# Substitutions in an antibody Fv against rat kininogen-1

The target was a cystatin kininogen-type domain of kininogen-1 from Rattus norvegicus.

Target sequence: CNDESLFQAVDTALKKYNAGLKSGNQFVLYQVTEGTKKDGSKTFYSFKYQIKEGNCSVQSGFAWQDCDFKDAEEAATGECTATLEKRRNNKFSIATQICNITPGK

Starting Fv: VH: EVQLVESGGGLVQPGGSLRLSCAASGFNTRYDNGNWVRQAPGKGLEWVGQIRIRGRRPTTHYAESVKGRFTISRDDSKNSLYLQMNSLKTEDTAVYYCARENSVFPEKFYWGQGTTVTVSS VL: DIVMTQTPLSLSVTPGQPASISCKSSQSLVDSFGRTYLNWVLQKPGQSPQRLIYEVSNRDSGVPDRFSGSGSGTDFTLKISRVEAEDVGVYYCMQSLEGLTFGQGTKLEIK

Structure prediction before any mutation:
Amino acid sequence: CNDESLFQAVDTALKKYNAGLKSGNQFVLYQVTEGTKKDGSKTFYSFKYQIKEGNCSVQSGFAWQDCDFKDAEEAATGECTATLEKRRNNKFSIATQICNITPGK
Amino acid sequence: EVQLVESGGGLVQPGGSLRLSCAASGFNTRYDNGNWVRQAPGKGLEWVGQIRIRGRRPTTHYAESVKGRFTISRDDSKNSLYLQMNSLKTEDTAVYYCARENSVFPEKFYWGQGTTVTVSS
Amino acid sequence: DIVMTQTPLSLSVTPGQPASISCKSSQSLVDSFGRTYLNWVLQKPGQSPQRLIYEVSNRDSGVPDRFSGSGSGTDFTLKISRVEAEDVGVYYCMQSLEGLTFGQGTKLEIK
């Protein structure tokens, strides 16, 4: 898989997830654990990724890339599975995304 | 596709300074950790230090044996990792390797070919 | 600092026979997701180190399936099911949770 395209898909998915949060801190990408590409009449990226609560408010205006992780024991963690379709102009649309969040201590 | 090339090694007297470079190609530096690892002649591998990007500022960490004398830096526009070595001692004689890892894609881990530093009178 | 301890430090093996190397860490290598940051590195004679295994048991690309890693907590094992001549070198366990810390190395030789 092309690392850059996979990263762009993961970035799109995480930005969408963070945009849906009403309060609290943004989540920051921790690791991509699985990733596949399926070419056909349409191109799909399916992947699993791990996220941890960052130290930036969802209202800060920062991208998740600019946030540090919150302290390990206090940070919520998440496991996400997503499938995105690659569109023209290096854009992605989200076909599916599910994130399961475990609260921090 | 990914290549790491170290340079800057050589012969230097005790108390001298040397700057090592590690140039990478085909590597996404935004999410990598940059490490320096050394190997004295006939000895095992020894970690020297690490620079990480977290948020907008890098953090550095060093082995006690080099703390205060060595400084790790990076220049993302040149896709390069640096090791500034000051107050060199004979026990710093080693082959120095850079090792770079992608913090979000754990299968991406790369070593350079090494550059030799000899500290002797 | 995390200390990594390897045994044995030297191994002489008849080709085709199995080999096993143990590694113990001074503290847990597990993160908040349950991932364990234990790696195995091989340095063949005259070459740069290369990683063989990450996260206890995942083989890096191009590593033969005769290499396997296992373990949990602080105790880890690298096994080679059938040693070949190309496997000679020094094997290191390496933690990557906080910096990189190496065991003393195990020199594998063919008898």
């Amino acid at each position: 898989c092309n690392d850059e395209s996979l990263f762009q898909a993961v970035d799109t998915a995480l930005k969408k997830y963070n945009a849906g949060l009403k309060s609290g801190n943004q989540f920051v990408l921790y690791q991509v654990t699985e990733g596949t590409k399926k070419d056909g009449s349409k191109t799909f990226y399916s992947f699993k990724y791990q996220i941890k609560e960052g130290n930036c408010s969802v209202q800060s205006g920062f991208a998740w890339q600019d946030c540090d992780f919150k302290d390990a024991e206090e940070a919520a963690t998440g496991e996400c599975t997503a499938t995105l379709e690659k569109r023209r102009n290096n854009k992605f649309s989200i076909a599916t995304q599910i994130c399961n969040i475990t609260p921090g201590k | 596709e990914v290549q790491l090339v170290e340079s800057g090694g050589g012969l230097v007297q005790p108390g001298g300074s040397l700057r090592l470079s590690c140039a990478a190609s085909g590597f996404n530096t935004r999410y990598d950790n940059g490490n320096w690892v050394r190997q004295a002649p006939g000895k095992g591998l020894e970690w020297v230090g690490q620079i990480r990007i977290r948020g907008r500022r890098p953090t550095t960490h060093y082995a006690e044996s080099v703390k205060g004398r060595f400084t790790i830096s990076r220049d993302d526009s040149k896709n390069s990792l640096y090791l500034q070595m000051n107050s060199l001692k004979t026990e710093d004689t080693a082959v120095y390797y850079c090792a770079r890892e992608n913090s979000v894609f754990p299968e991406k881990f790369y070593w350079g070919q090494g550059t030799t530093v000899t500290v002797s009178s | 600092d995390i200390v990594m301890t390897q045994t044995p430090l030297s191994l002489s093996v008849t080709p085709g026979q199995p080999a096993s190397i143990s590694c113990k860490s001074s503290q847990s290598l597990v993160d908040s997701f349950g991932r364990t940051y234990l790696n195995w590195v091989l340095q063949k004679p005259g070459q740069s180190p290369q990683r063989l295994i990450y996260e206890v048991s995942n083989r890096d690309s191009g590593v033969p399936d005769r290499f396997s890693g296992s373990g949990s907590g602080t105790d880890f094992t690298l096994k080679i099911s059938r040693v070949e001549a190309e496997d000679v070198g020094v094997y290191y366990c390496m933690q990557s949770l906080e910096g990189l810390t190496f065991g003393q190395g195990t020199k594998l030789e063919i008898k």

All structures and binding effects described here were predicted by computation, not measured.

## HC F105L and LC D31N

Predicted affinity following heavy-chain (HC) F105L and light-chain (LC) D31N turned out lower, so the starting Fv remained the parent sequence. (Numbering is sequential along each chain, and residues without a chain label are the target's.) HC F105 had rested against L6, F7 and V32, whereas the smaller leucine reached D3 and V32, probably burying less hydrophobic surface. LC N31 still hydrogen-bonded to Y30 but no longer packed against it, so either substitution could have contributed.

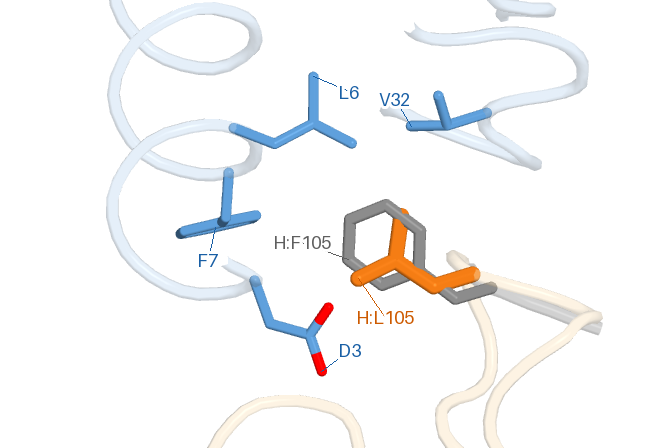
HC F105L near D3, L6, F7 and V32, with the old side chain gray, the new one orange and target residues blue. These views use one predicted model apiece and draw its polar contacts as dashes; a bond that most other predictions lack is treated as absent in the text.

## HC N28S, Y31R and E101G

The computed effect of HC N28S, Y31R and E101G on binding was neutral, and none was kept. HC Y31 had lain against F7, W64 and Q65, while arginine hydrogen-bonded to the Q65 backbone. The other two positions made no lasting contact. New bonds from CDR-H2 to D66, C67 and D68 may have offset the lost packing.

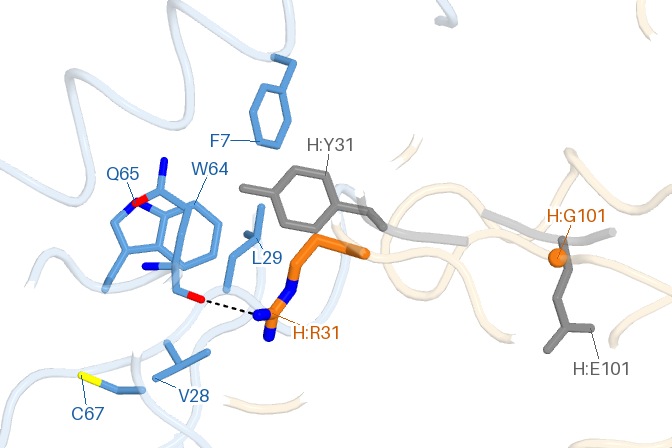
HC Y31R and E101G, shown with target F7, W64 and Q65.

## HC R57Y

Predicted binding after HC R57Y improved, and this design became the parent sequence. Neither arginine nor tyrosine at this CDR-H2 position held a steady contact with the target, so the contacts did not explain the gain.

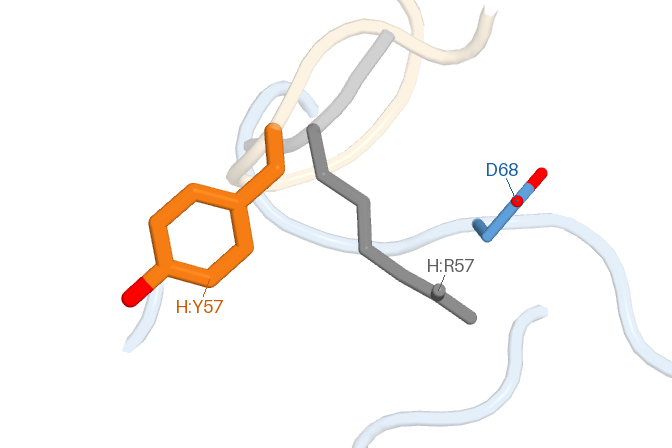
HC R57Y, shown with target D68.

## HC N102H and K108D

With HC N102H and K108D in CDR-H3, the Fv was predicted to bind more loosely, and both were dropped. Histidine gained contact with F7, but aspartate gave up the lysine's salt bridge to D3 and lay against C1 and N2. Placing an acid near the acidic N-terminal stretch may have been unfavorable.

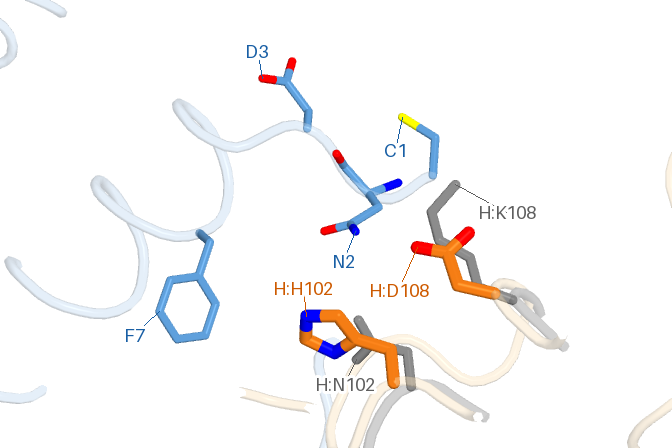
HC K108D and N102H, shown with target C1, N2, D3 and F7.

## HC R56N and LC Y37Q

Modelled affinity following HC R56N and LC Y37Q turned out much lower, and the parent sequence stood. Asparagine lost the arginine's packing against F62 and D66. Glutamine only grazed Y30, where LC Y37 had hydrogen-bonded to Y30 and Q31. The backbone bond between HC V104 and V32 also disappeared, suggesting disruption across the site.

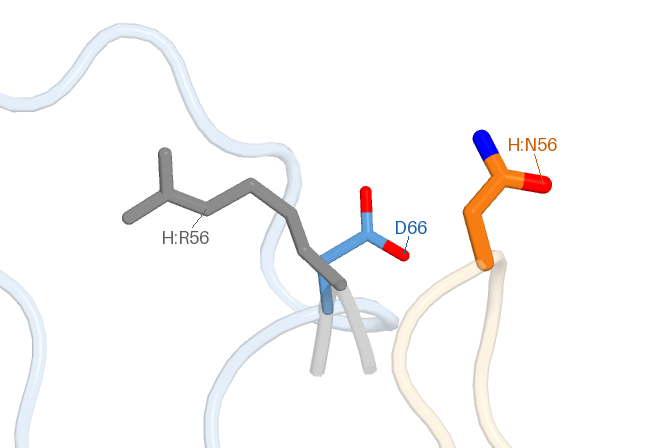
HC R56N beside target D66, with the old binder superimposed on the new pose.

## HC Y31I and S103L

The predicted effect of HC Y31I and S103L on binding was positive, and both entered the parent sequence. In CDR-H1, isoleucine touched F7 and W64 where tyrosine had touched F7 and Q65, plausibly a better hydrophobic match. HC L103, like the serine before it, only brushed Y30 and Q31. Their separate contributions remained unresolved.

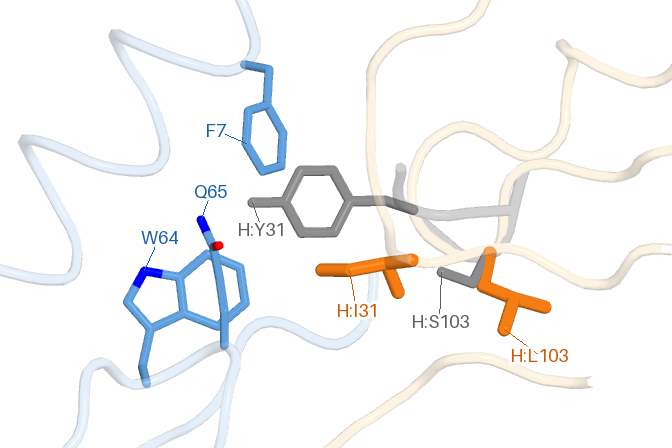
HC Y31I and S103L, shown with target F7, W64 and Q65.

## HC Y57K, HC N102H and LC S32D

Computed binding after HC Y57K, HC N102H and LC S32D was reduced, and the design was set aside. LC D32 turned the serine's hydrogen bond with K52 into a salt bridge, while neither HC position engaged the target. Losing the previously helpful HC Y57 may have outweighed any benefit from the charge pair.

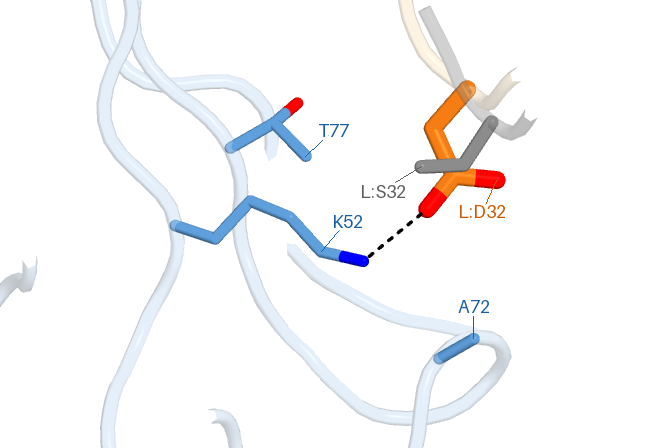
LC S32D, shown with target K52, A72 and T77.

## HC N28S

Once HC N28S was introduced alone, the Fv was expected to bind more loosely, so asparagine stayed. Serine hydrogen-bonded to E4, which asparagine had scarcely reached, but nearby HC I31 lost contact with F7. The polar bond may have been poor compensation for hydrophobic packing.

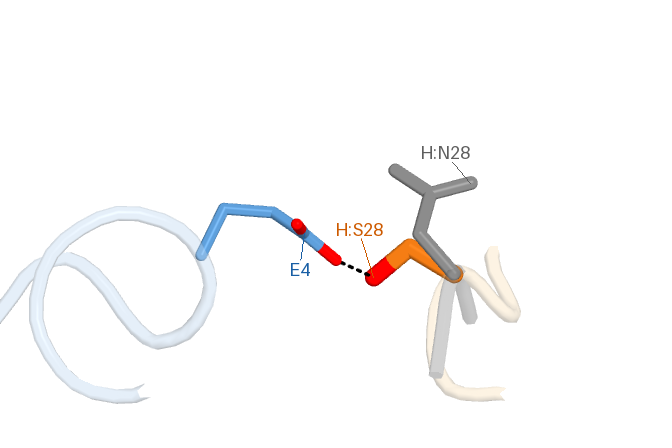
HC N28S beside target E4.

## HC I31R and D32L

Predicted affinity following HC I31R and D32L turned out essentially unchanged, and neither was retained. Arginine kept contact with F7 and exchanged W64 packing for a salt bridge to E4, while HC position 32 stayed unengaged. HC K108 lost its bridge to D3, so gains and losses may have cancelled.

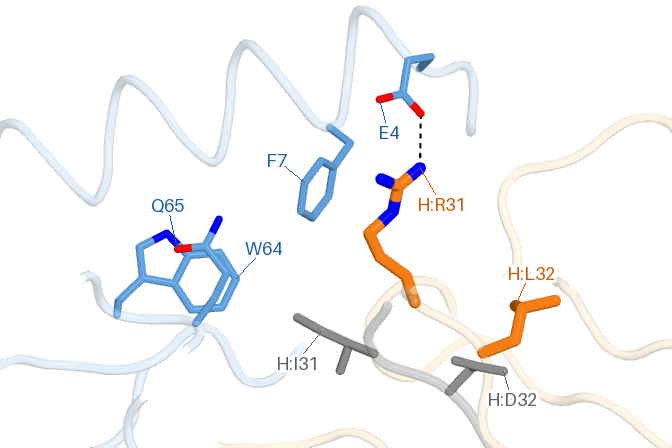
HC I31R and D32L, shown with target E4, F7, W64 and Q65.

## HC V104I

The modelled effect of HC V104I on binding was neutral, and valine remained. Both residues sat against F7 and L29 and paired their backbone with that of V32. Isoleucine also packed against V32, apparently too small an addition to matter.

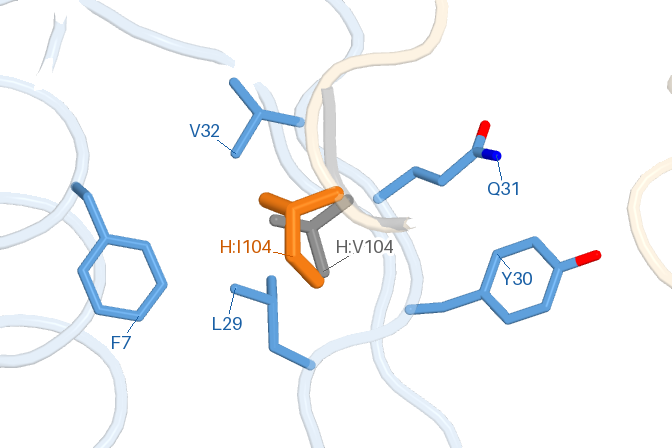
HC V104I among target F7, L29, Y30, Q31 and V32.

## HC G55Y

Predicted binding after HC G55Y fell sharply, and glycine was kept. It had skimmed the stretch from Q65 to D68, whereas tyrosine reached V28, W64, Q65 and the L29 backbone. Meanwhile, HC I31 lost W64 and HC P106 lost Q31. The ring may have crowded neighboring loops, or CDR-H2 may have needed glycine's backbone freedom.

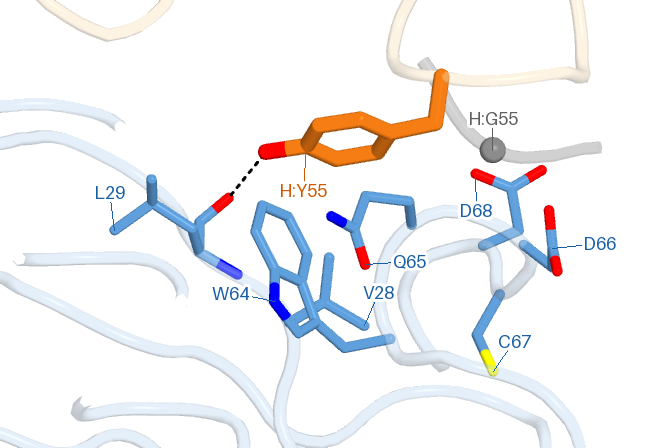
HC G55Y, shown with target V28, L29 and W64 through D68.

## LC F33I

Carrying LC F33I, the Fv was predicted to bind far more loosely, and the substitution was discarded. Both side chains at this CDR-L1 position met Y30, Q50, K52 and T77, so their partners alone did not explain the drop. A flat ring probably covered this strand surface better than a branched chain.

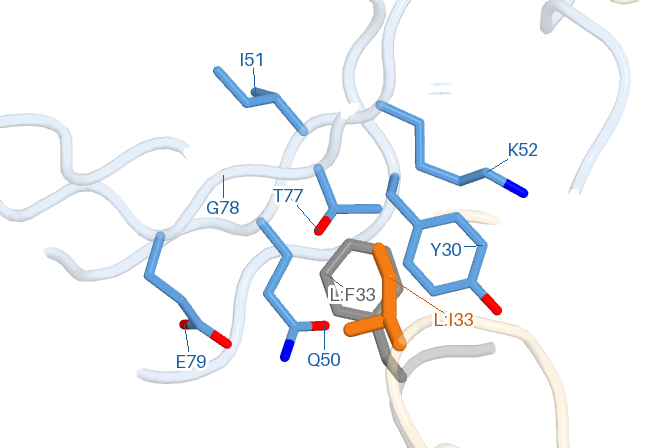
LC F33I among target Y30, Q50, K52 and T77.

## HC F105L and LC D31F

Computed affinity following HC F105L and LC D31F turned out about the same, leaving the parent sequence in place. The pose shifted, and HC L105 touched D3 instead of L6, F7 and V32. LC F31 traded a hydrogen bond to Y30 for packing against Y30, Q50, K52 and T77, perhaps compensating.

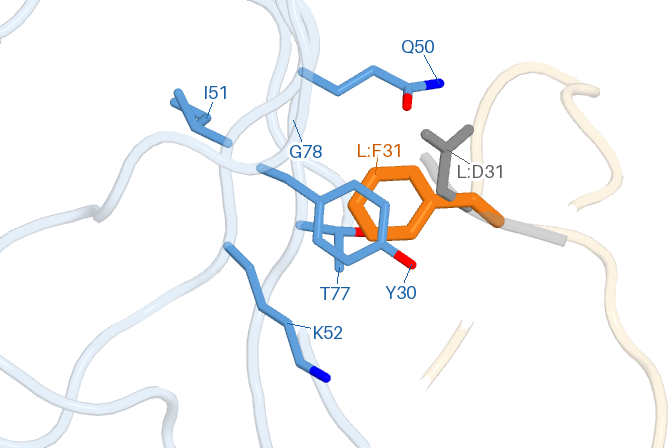
LC D31F near target Y30, Q50, K52 and T77, with the old binder superimposed on the new pose.

## HC Y57R, HC L103S and LC D60L

The predicted effect of HC Y57R, HC L103S and LC D60L on binding was negative, and none was adopted. These positions made at most glancing contact, yet HC V104 and HC F105 both lost F7. Reversing two earlier substitutions may have unsettled the loops indirectly.

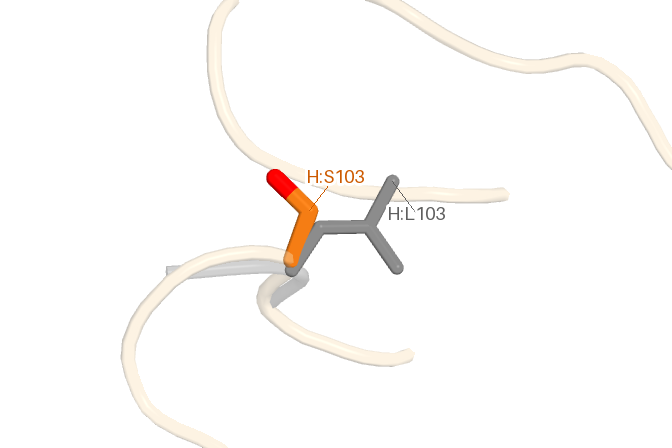
HC L103S, with no target residue near enough to be drawn.

## HC L103T, HC V104I and LC R35K

Modelled binding after HC L103T, HC V104I and LC R35K was about unchanged, and the parent sequence stood. Threonine stayed peripheral, and isoleucine exchanged F7 for Q31 and V32 while holding L29. Lysine preserved the arginine's hydrogen bonds to Q31 and Q50, consistent with a conservative replacement.

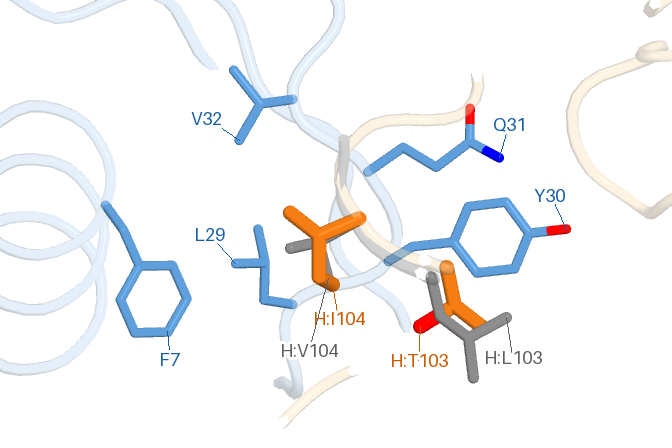
HC V104I and L103T, shown with target F7 and L29 through V32.

## HC Y57R, L103S and F105L

With HC Y57R, L103S and F105L, the Fv was expected to bind much more loosely, and the design was dropped. The first two positions again made little or no contact, while HC L105 retained V32 but lost L6 and F7. The earlier design sharing both reversions had suffered less, which suggested an added cost from removing the ring.

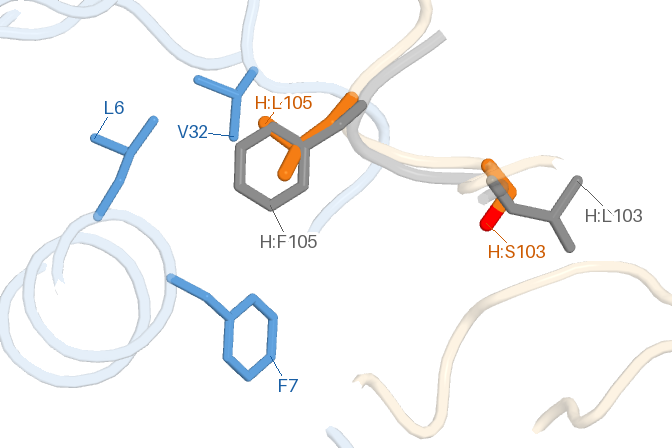
HC F105L and L103S, shown with target L6, F7 and V32.

## HC R56Y, HC K108R and LC R35T

Predicted affinity following HC R56Y, HC K108R and LC R35T turned out far lower, and all were rejected. Previously, HC R56 had engaged F62 and D66, HC K108 had paired with D3, and LC R35 had bonded to Q31 and Q50. The new Fv could not be placed reliably on the target, so no new contacts could be interpreted.

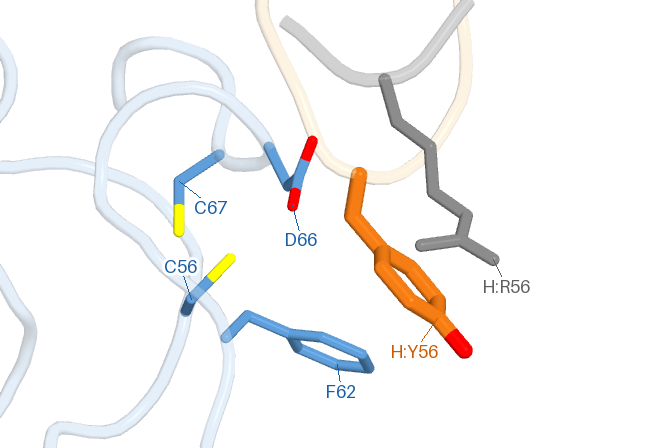
HC R56Y, shown with target C56, F62, D66 and C67.

## HC V104Y, HC P106S and LC D31K

The computed effect of HC V104Y, HC P106S and LC D31K on binding was positive, and all were kept. Tyrosine preserved valine's contacts with F7, L29 and V32, reached W64 and added a backbone hydrogen bond with Q31. Serine replaced proline's packing against Q31 with a hydrogen bond, while lysine lost the aspartate's bond to Y30. Fuller coverage of the hydrophobic patch was a plausible cause, though no substitution was tested alone.

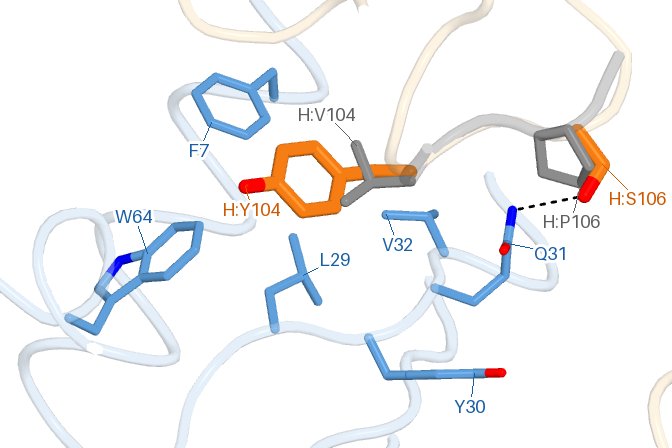
HC V104Y and P106S, shown with target F7, L29, Q31, V32 and W64.

## What the predictions favored

The best design combined HC Y31I, R57Y, S103L, V104Y and P106S with LC D31K, and was predicted to bind far better than the starting Fv.

Final Fv: VH: EVQLVESGGGLVQPGGSLRLSCAASGFNTRIDNGNWVRQAPGKGLEWVGQIRIRGRYPTTHYAESVKGRFTISRDDSKNSLYLQMNSLKTEDTAVYYCARENLYFSEKFYWGQGTTVTVSS VL: DIVMTQTPLSLSVTPGQPASISCKSSQSLVKSFGRTYLNWVLQKPGQSPQRLIYEVSNRDSGVPDRFSGSGSGTDFTLKISRVEAEDVGVYYCMQSLEGLTFGQGTKLEIK

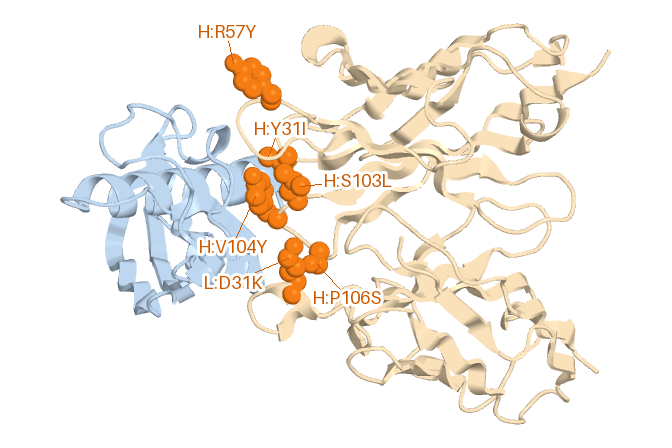
The whole final complex, with the target pale blue, the binder pale orange and side chains that differ from the start as orange spheres.

The predictions favored hydrophobic cover over target L6, F7, L29, V32 and W64, supplied by aromatic HC Y104 and HC F105 alongside HC I31, with a backbone bond from HC position 104 to V32. On the strand surface around Y30 and Q50, they favored a ring at LC F33, flanked by hydrogen-bonding LC Y37 and a long basic residue at LC position 35. In CDR-H2, the preferred arrangement had HC R54 against F69, glycine at HC position 55, HC R56 against F62 and D66, and HC Y57 despite its lack of steady contact.

The clearest things to avoid were a bulky ring at HC position 55 and loss of the ring at LC position 33. Leucine at HC position 105 and an acid at HC position 108 looked risky, although both were tried only in combinations. Extra hydrogen bonds and salt bridges did not reliably improve predicted binding, especially when existing packing was lost.